Interviewer: The binder covers a mostly helical surface of the chaperone modulator CbpM, from Gammaproteobacteria, where aromatic side chains lie near arginines. The target sequence is: MADEFEVTFTVTEFCRYVGISHDELQEIVGLGVVEPKKTQTTEWCFDHEALCVVRRATQLHRELDLDWSGIAVALTLMGNIEQLRDENQRLRRQLRRFLTDRPAS

The starting nanobody, numbered sequentially like the target, is: QVQLQESGGGLVQAGSSLRLACAATGSISRLIGMGWYRQAPGKQRGMVAIINEDGIPLYADSVKGRFTISRDNAKNTVYLQMNSLKPEDTATYYCHAAVLEDDGGLVGDYDYWGQGTQVTVSS

How do they meet?

Designer: The binder's CDR2 and nearby framework cover the target's Phe9, Tyr17 and His48, while CDR3 reaches target Arg55 and Gln59. These structures and binding effects, however plausible, are computed rather than measured.

Interviewer: With binder Gly33 to Glu, Leu106 to Ile and Val107 to Gly, does it hold the target more tightly?

Designer: The predictions say yes, and this becomes the working design. In CDR1, Gly33 has no steady contact, whereas glutamate hydrogen-bonds to target Tyr17 and His48 and forms a salt bridge with Arg55. In CDR3, Ile106 settles against target Met78, and Gly107 only grazes the surface. Glu33 is the likeliest contributor, though it isn't tested alone.

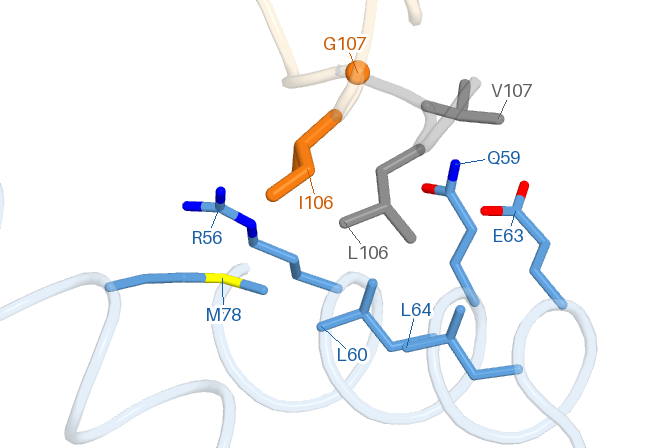
Binder Leu106 to Ile and Val107 to Gly near target Arg56, Glu63 and Met78, with old side chains gray, new ones orange and target residues blue. In every panel, a dashed line is a polar contact in that particular model; the discussion ignores those that don't recur across predictions.

Interviewer: Does Leu58 to Val weaken or strengthen binding?

Designer: It greatly weakens predicted binding. This CDR2 leucine lies against target Phe9, Glu13 and Tyr17, and with valine no reliable pose emerges. The shorter side chain probably cannot span that patch.

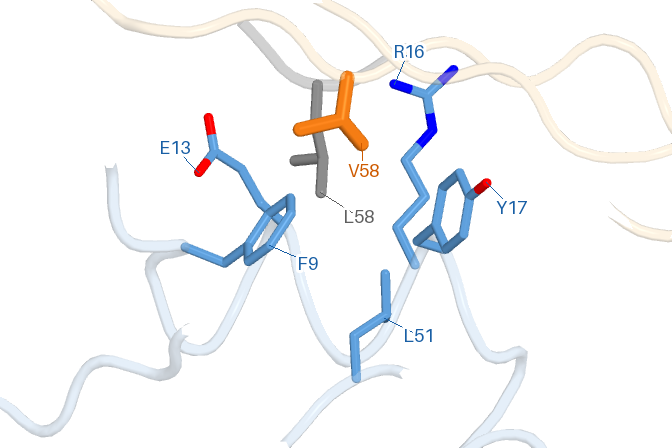
Leu58 to Val near target Phe9, Glu13 and Tyr17.

Interviewer: If I introduce Asp109 to Glu, does binding go down?

Designer: No, predicted binding goes up, and the edit stays. Either acid at this CDR3 position pairs with target Arg55, and binder Glu33 now also rests against that arginine. The extra methylene may allow a more comfortable pairing.

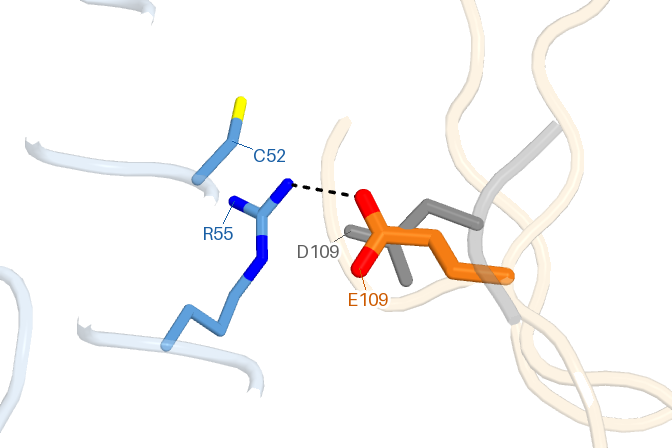
Asp109 to Glu near target Cys52 and Arg55.

Interviewer: Do Ile50 to Thr, Leu58 to Phe and Ile106 to Val lose or gain affinity?

Designer: They lose much predicted affinity. Thr50 trades CDR2 packing on target Tyr17 for a hydrogen bond, Phe58 extends to target Val7, and Val106 exchanges target Met78 for a backbone hydrogen bond to Arg56. Binder Met47 loses target Phe9. The new contacts may not repay the disturbed hydrophobic fit.

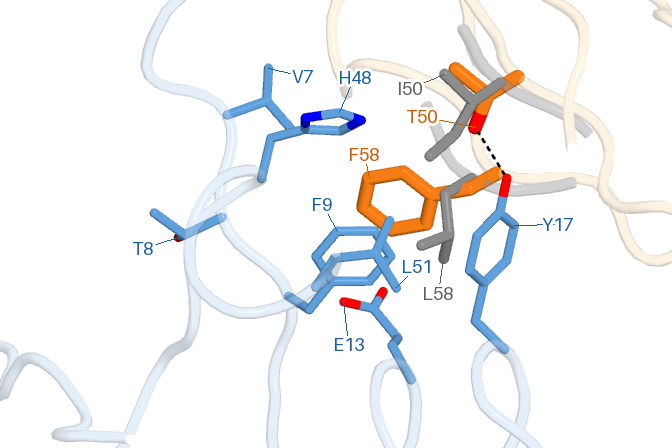
Leu58 to Phe and Ile50 to Thr near target Val7, Phe9 and Tyr17.

Interviewer: Is the grip tighter with Ile56 to Val, Gly104 to Asn and Glu109 to Tyr?

Designer: Seemingly not; the modelled grip loosens. Val56 keeps isoleucine's contacts with target Arg16 and Tyr17, and position 104 makes no steady contact either way. Tyr109 replaces the salt bridge to target Arg55 with a hydrogen bond and packing, so I suspect the missing charge.

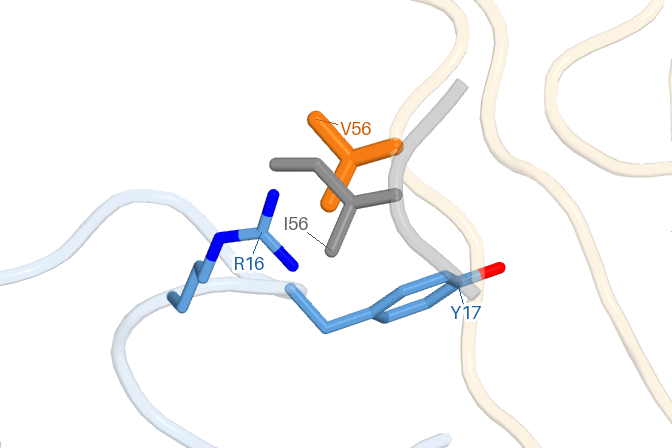
Ile56 to Val near target Arg16 and Tyr17.

Interviewer: Do Ala98 to Gly, Leu100 to Asn and Gly104 to Ala strengthen or weaken binding?

Designer: They weaken it, by prediction. These CDR3 positions hardly touch the target before or after, yet the pose shifts and binder Ile106 leaves target Met78. A change in loop shape may be responsible.

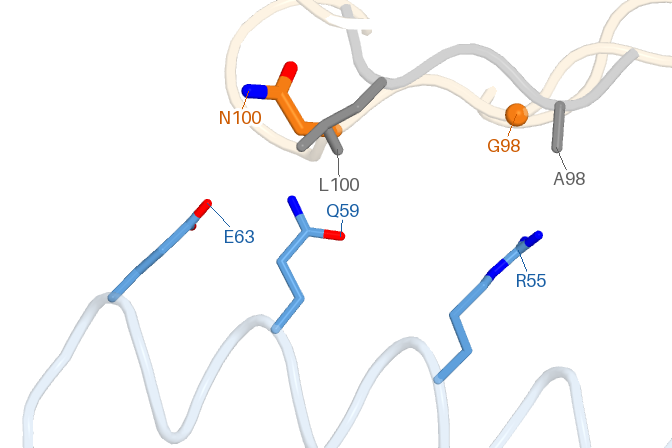
Leu100 to Asn and Ala98 to Gly near target Arg55, Gln59 and Glu63.

Interviewer: If I introduce Pro57 to Ala, Glu101 to Leu and Gly108 to Leu, does binding drop?

Designer: No, computed binding rises, and the working design takes all three. Ala57 and Leu101 make no steady contact, and Leu108 only brushes target Leu60 and Met78. Elsewhere, binder Asp111 gains a salt bridge with target Arg56, and framework Tyr37 and Met47 pack against target His48, although Glu33 loses its bond there and Ile106 leaves Met78. The benefit looks indirect.

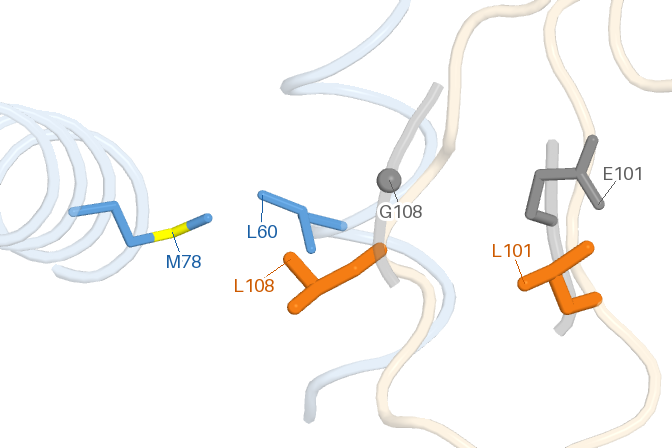
Gly108 to Leu and Glu101 to Leu, with target Leu60 and Met78.

Interviewer: Does Glu109 to Tyr on its own lose or gain affinity?

Designer: It loses predicted affinity. Glutamate now bridges target Arg55 and Arg56. Tyrosine hydrogen-bonds to the former and leans on the latter, but carries no charge, and binder Asp111 loses its salt bridge too. This basic patch appears to prefer an acid.

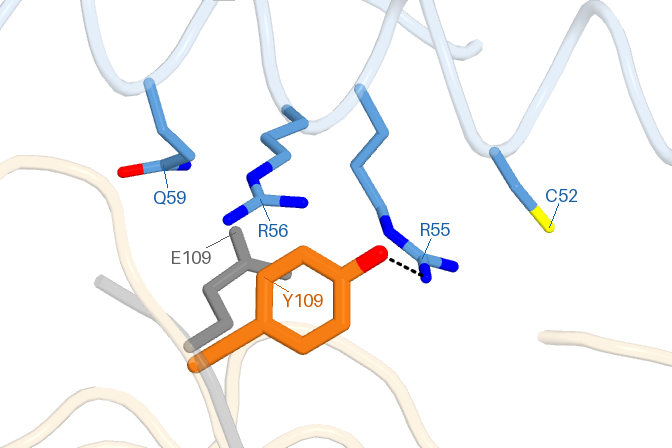
Glu109 to Tyr near target Arg55, Arg56 and Gln59.

Interviewer: Does it hold more tightly with Ile106 to Leu, Gly107 to Leu and Glu109 to Asp?

Designer: No, the predicted hold is looser. Leu106 and Leu107 make firmer contact with target Leu64 and Glu63, respectively, but Asp109 bridges only Arg55. The added packing may not compensate for losing Arg56.

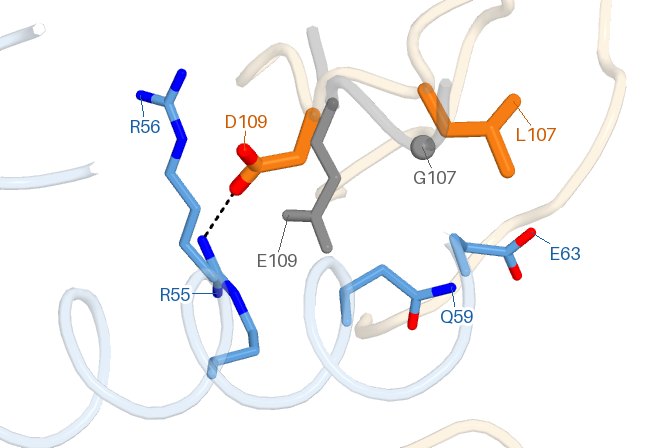
Glu109 to Asp and Gly107 to Leu near target Arg55, Arg56 and Glu63.

Interviewer: Do Glu33 to Asp, Gly107 to Val and Glu109 to Asp weaken or strengthen binding?

Designer: Modelled binding weakens. Both shorter acids keep their partners, and Val107 packs against target Leu60. However, binder Asp111 loses target Arg56, and binder Leu58 loses target Leu51. Shorter side chains might preserve their own bonds at their neighbours' expense.

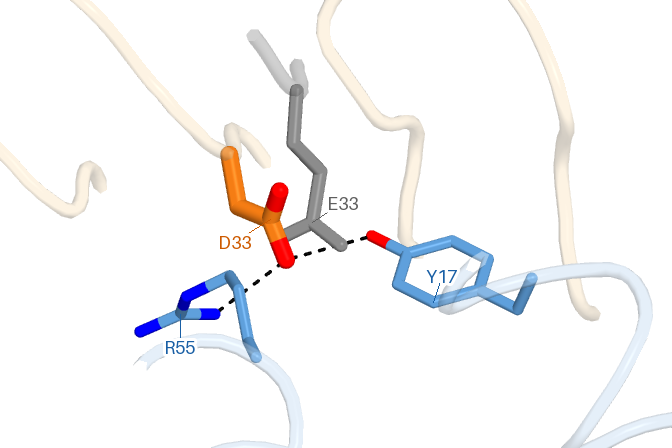
Glu33 to Asp near target Tyr17 and Arg55.

Interviewer: With Ile32 to Thr, Ile106 to Leu and Glu109 to Leu, does binding go down?

Designer: Yes, it is predicted to drop. Thr32 loosens CDR1's contact with target Gln59, and position 106 stays peripheral. Leu109 rests on Gln59 instead of pairing with the target arginines, plausibly the main cost.

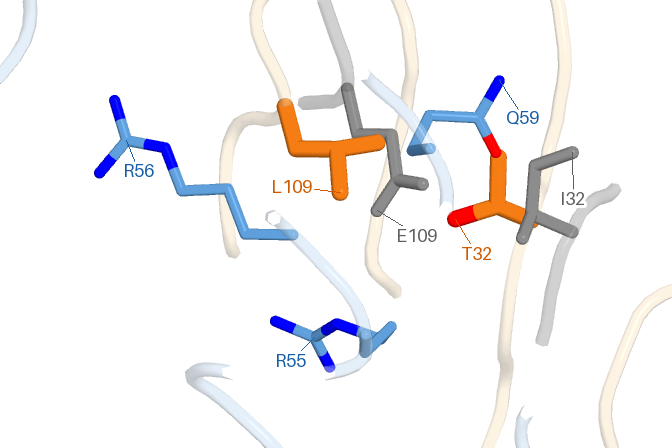
Glu109 to Leu and Ile32 to Thr near target Arg55, Arg56 and Gln59.

Interviewer: Is affinity lost or gained with Leu58 to Tyr, Glu109 to Lys and Asp111 to Tyr?

Designer: Predicted affinity falls sharply, with no dependable pose. The edits remove both CDR3 acids facing the target arginines, put a positive charge there, and enlarge the side chain beside target Phe9. Any of these could contribute.

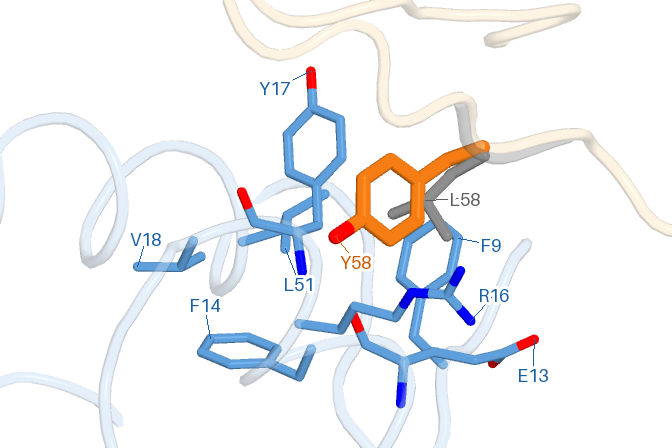
Leu58 to Tyr, laid onto the earlier design's pose, near target Phe9, Tyr17 and Leu51.

Interviewer: Do Ile51 to Ser, Asn52 to Tyr and Gly107 to Asn tighten the grip?

Designer: Seemingly not; the predicted grip is far looser, again without a trustworthy pose. Ile51 and Gly107 only skim the target, but Asn52 hydrogen-bonds to the backbone of target Tyr17. A bulky ring may not fit there, and serine could also unsettle the nanobody's core.

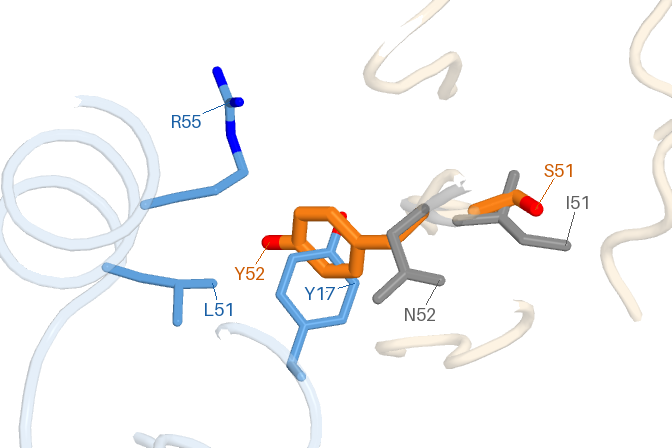
Asn52 to Tyr and Ile51 to Ser, laid onto the earlier design's pose, near target Tyr17, Leu51 and Arg55.

Interviewer: Do Glu33 to Gln, Ile50 to Ser and Asn52 to Val strengthen or weaken binding?

Designer: They weaken computed binding severely. Gln33 loses the salt bridge to target Arg55 and the hydrogen bond to Tyr17, and Val52 loses the bond to that tyrosine's backbone. Ser50 adds a hydrogen bond to it, apparently too little in return.

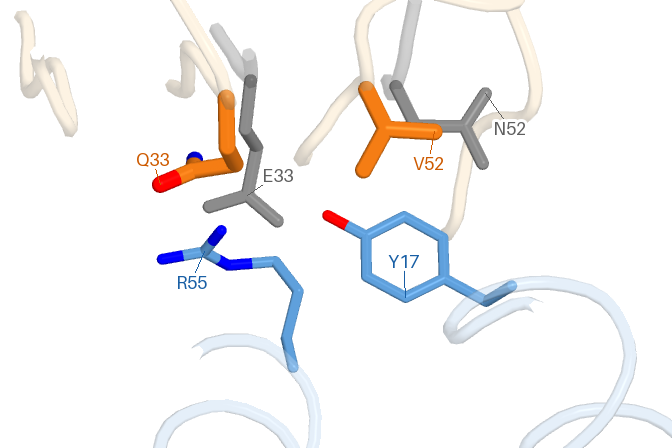
Glu33 to Gln and Asn52 to Val near target Tyr17 and Arg55.

Interviewer: If I introduce binder Ser29 to Phe, Gly55 to Arg and Ile106 to Leu, does binding go down?

Designer: Yes, in the predictions it does. Positions 29 and 55 make no steady contact before or after, and Leu106 merely grazes target Leu60. The contacts don't explain this loss.

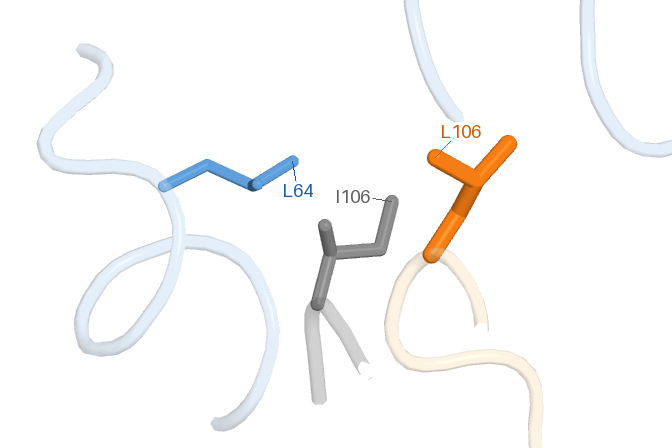
Ile106 to Leu near target Leu64.

Interviewer: Do Arg30 to Lys, Leu108 to Ala and Asp111 to Ile lose or gain affinity?

Designer: They lose expected affinity. None of the new residues makes steady contact, so the salt bridges from binder Arg30 to target Glu63 and from binder Asp111 to target Arg56 disappear. Those losses are a plausible cause.

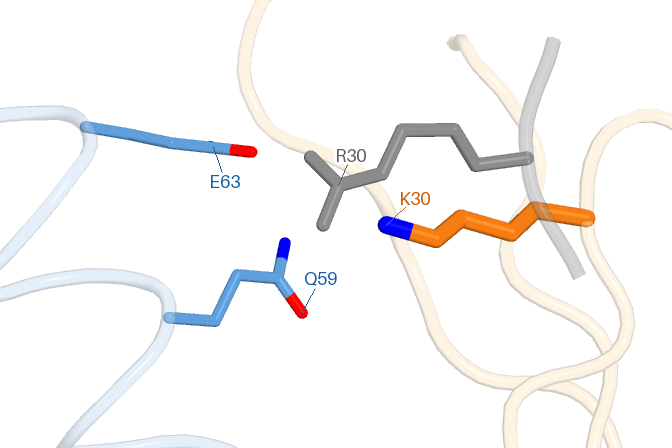
Arg30 to Lys near target Gln59 and Glu63.

Interviewer: Which design comes out best?

Designer: The working design from step seven, carrying Glu33, Ala57, Leu101, Ile106, Gly107, Leu108 and Glu109. It is predicted to bind far better than the start, with moderate confidence in its interface. Its sequence is: QVQLQESGGGLVQAGSSLRLACAATGSISRLIEMGWYRQAPGKQRGMVAIINEDGIALYADSVKGRFTISRDNAKNTVYLQMNSLKPEDTATYYCHAAVLLDDGGIGLEYDYWGQGTQVTVSS

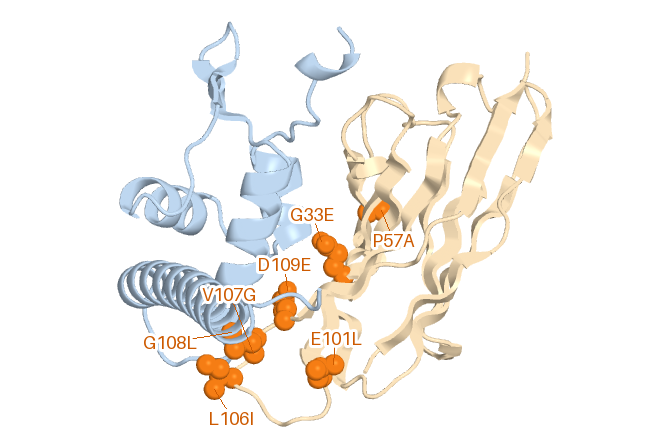
The whole final complex, with the target pale blue, the binder pale orange and side chains that differ from the start as orange spheres.

Interviewer: What does this target want from a binder?

Designer: The predictions favor acids facing target Arg55 and Arg56: glutamate at binder positions 33 and 109, supported by Asp111. They also favor a close fit around target Tyr17 and Phe9, with Leu58, Ile50 and Ile56 providing hydrophobic packing and Asn52 a hydrogen bond to the target backbone. Binder Tyr37 and Met47 cover target His48, while binder Arg30 and Lys64 pair with target Glu63 and Glu13.

The clearest warnings, from single edits, are against shortening Leu58 to valine or replacing Glu109 with tyrosine. Combined edits also argue, less directly, against aromatic rings at 58, small polar residues at 50, replacing Asn52, or giving up salt bridges for extra packing.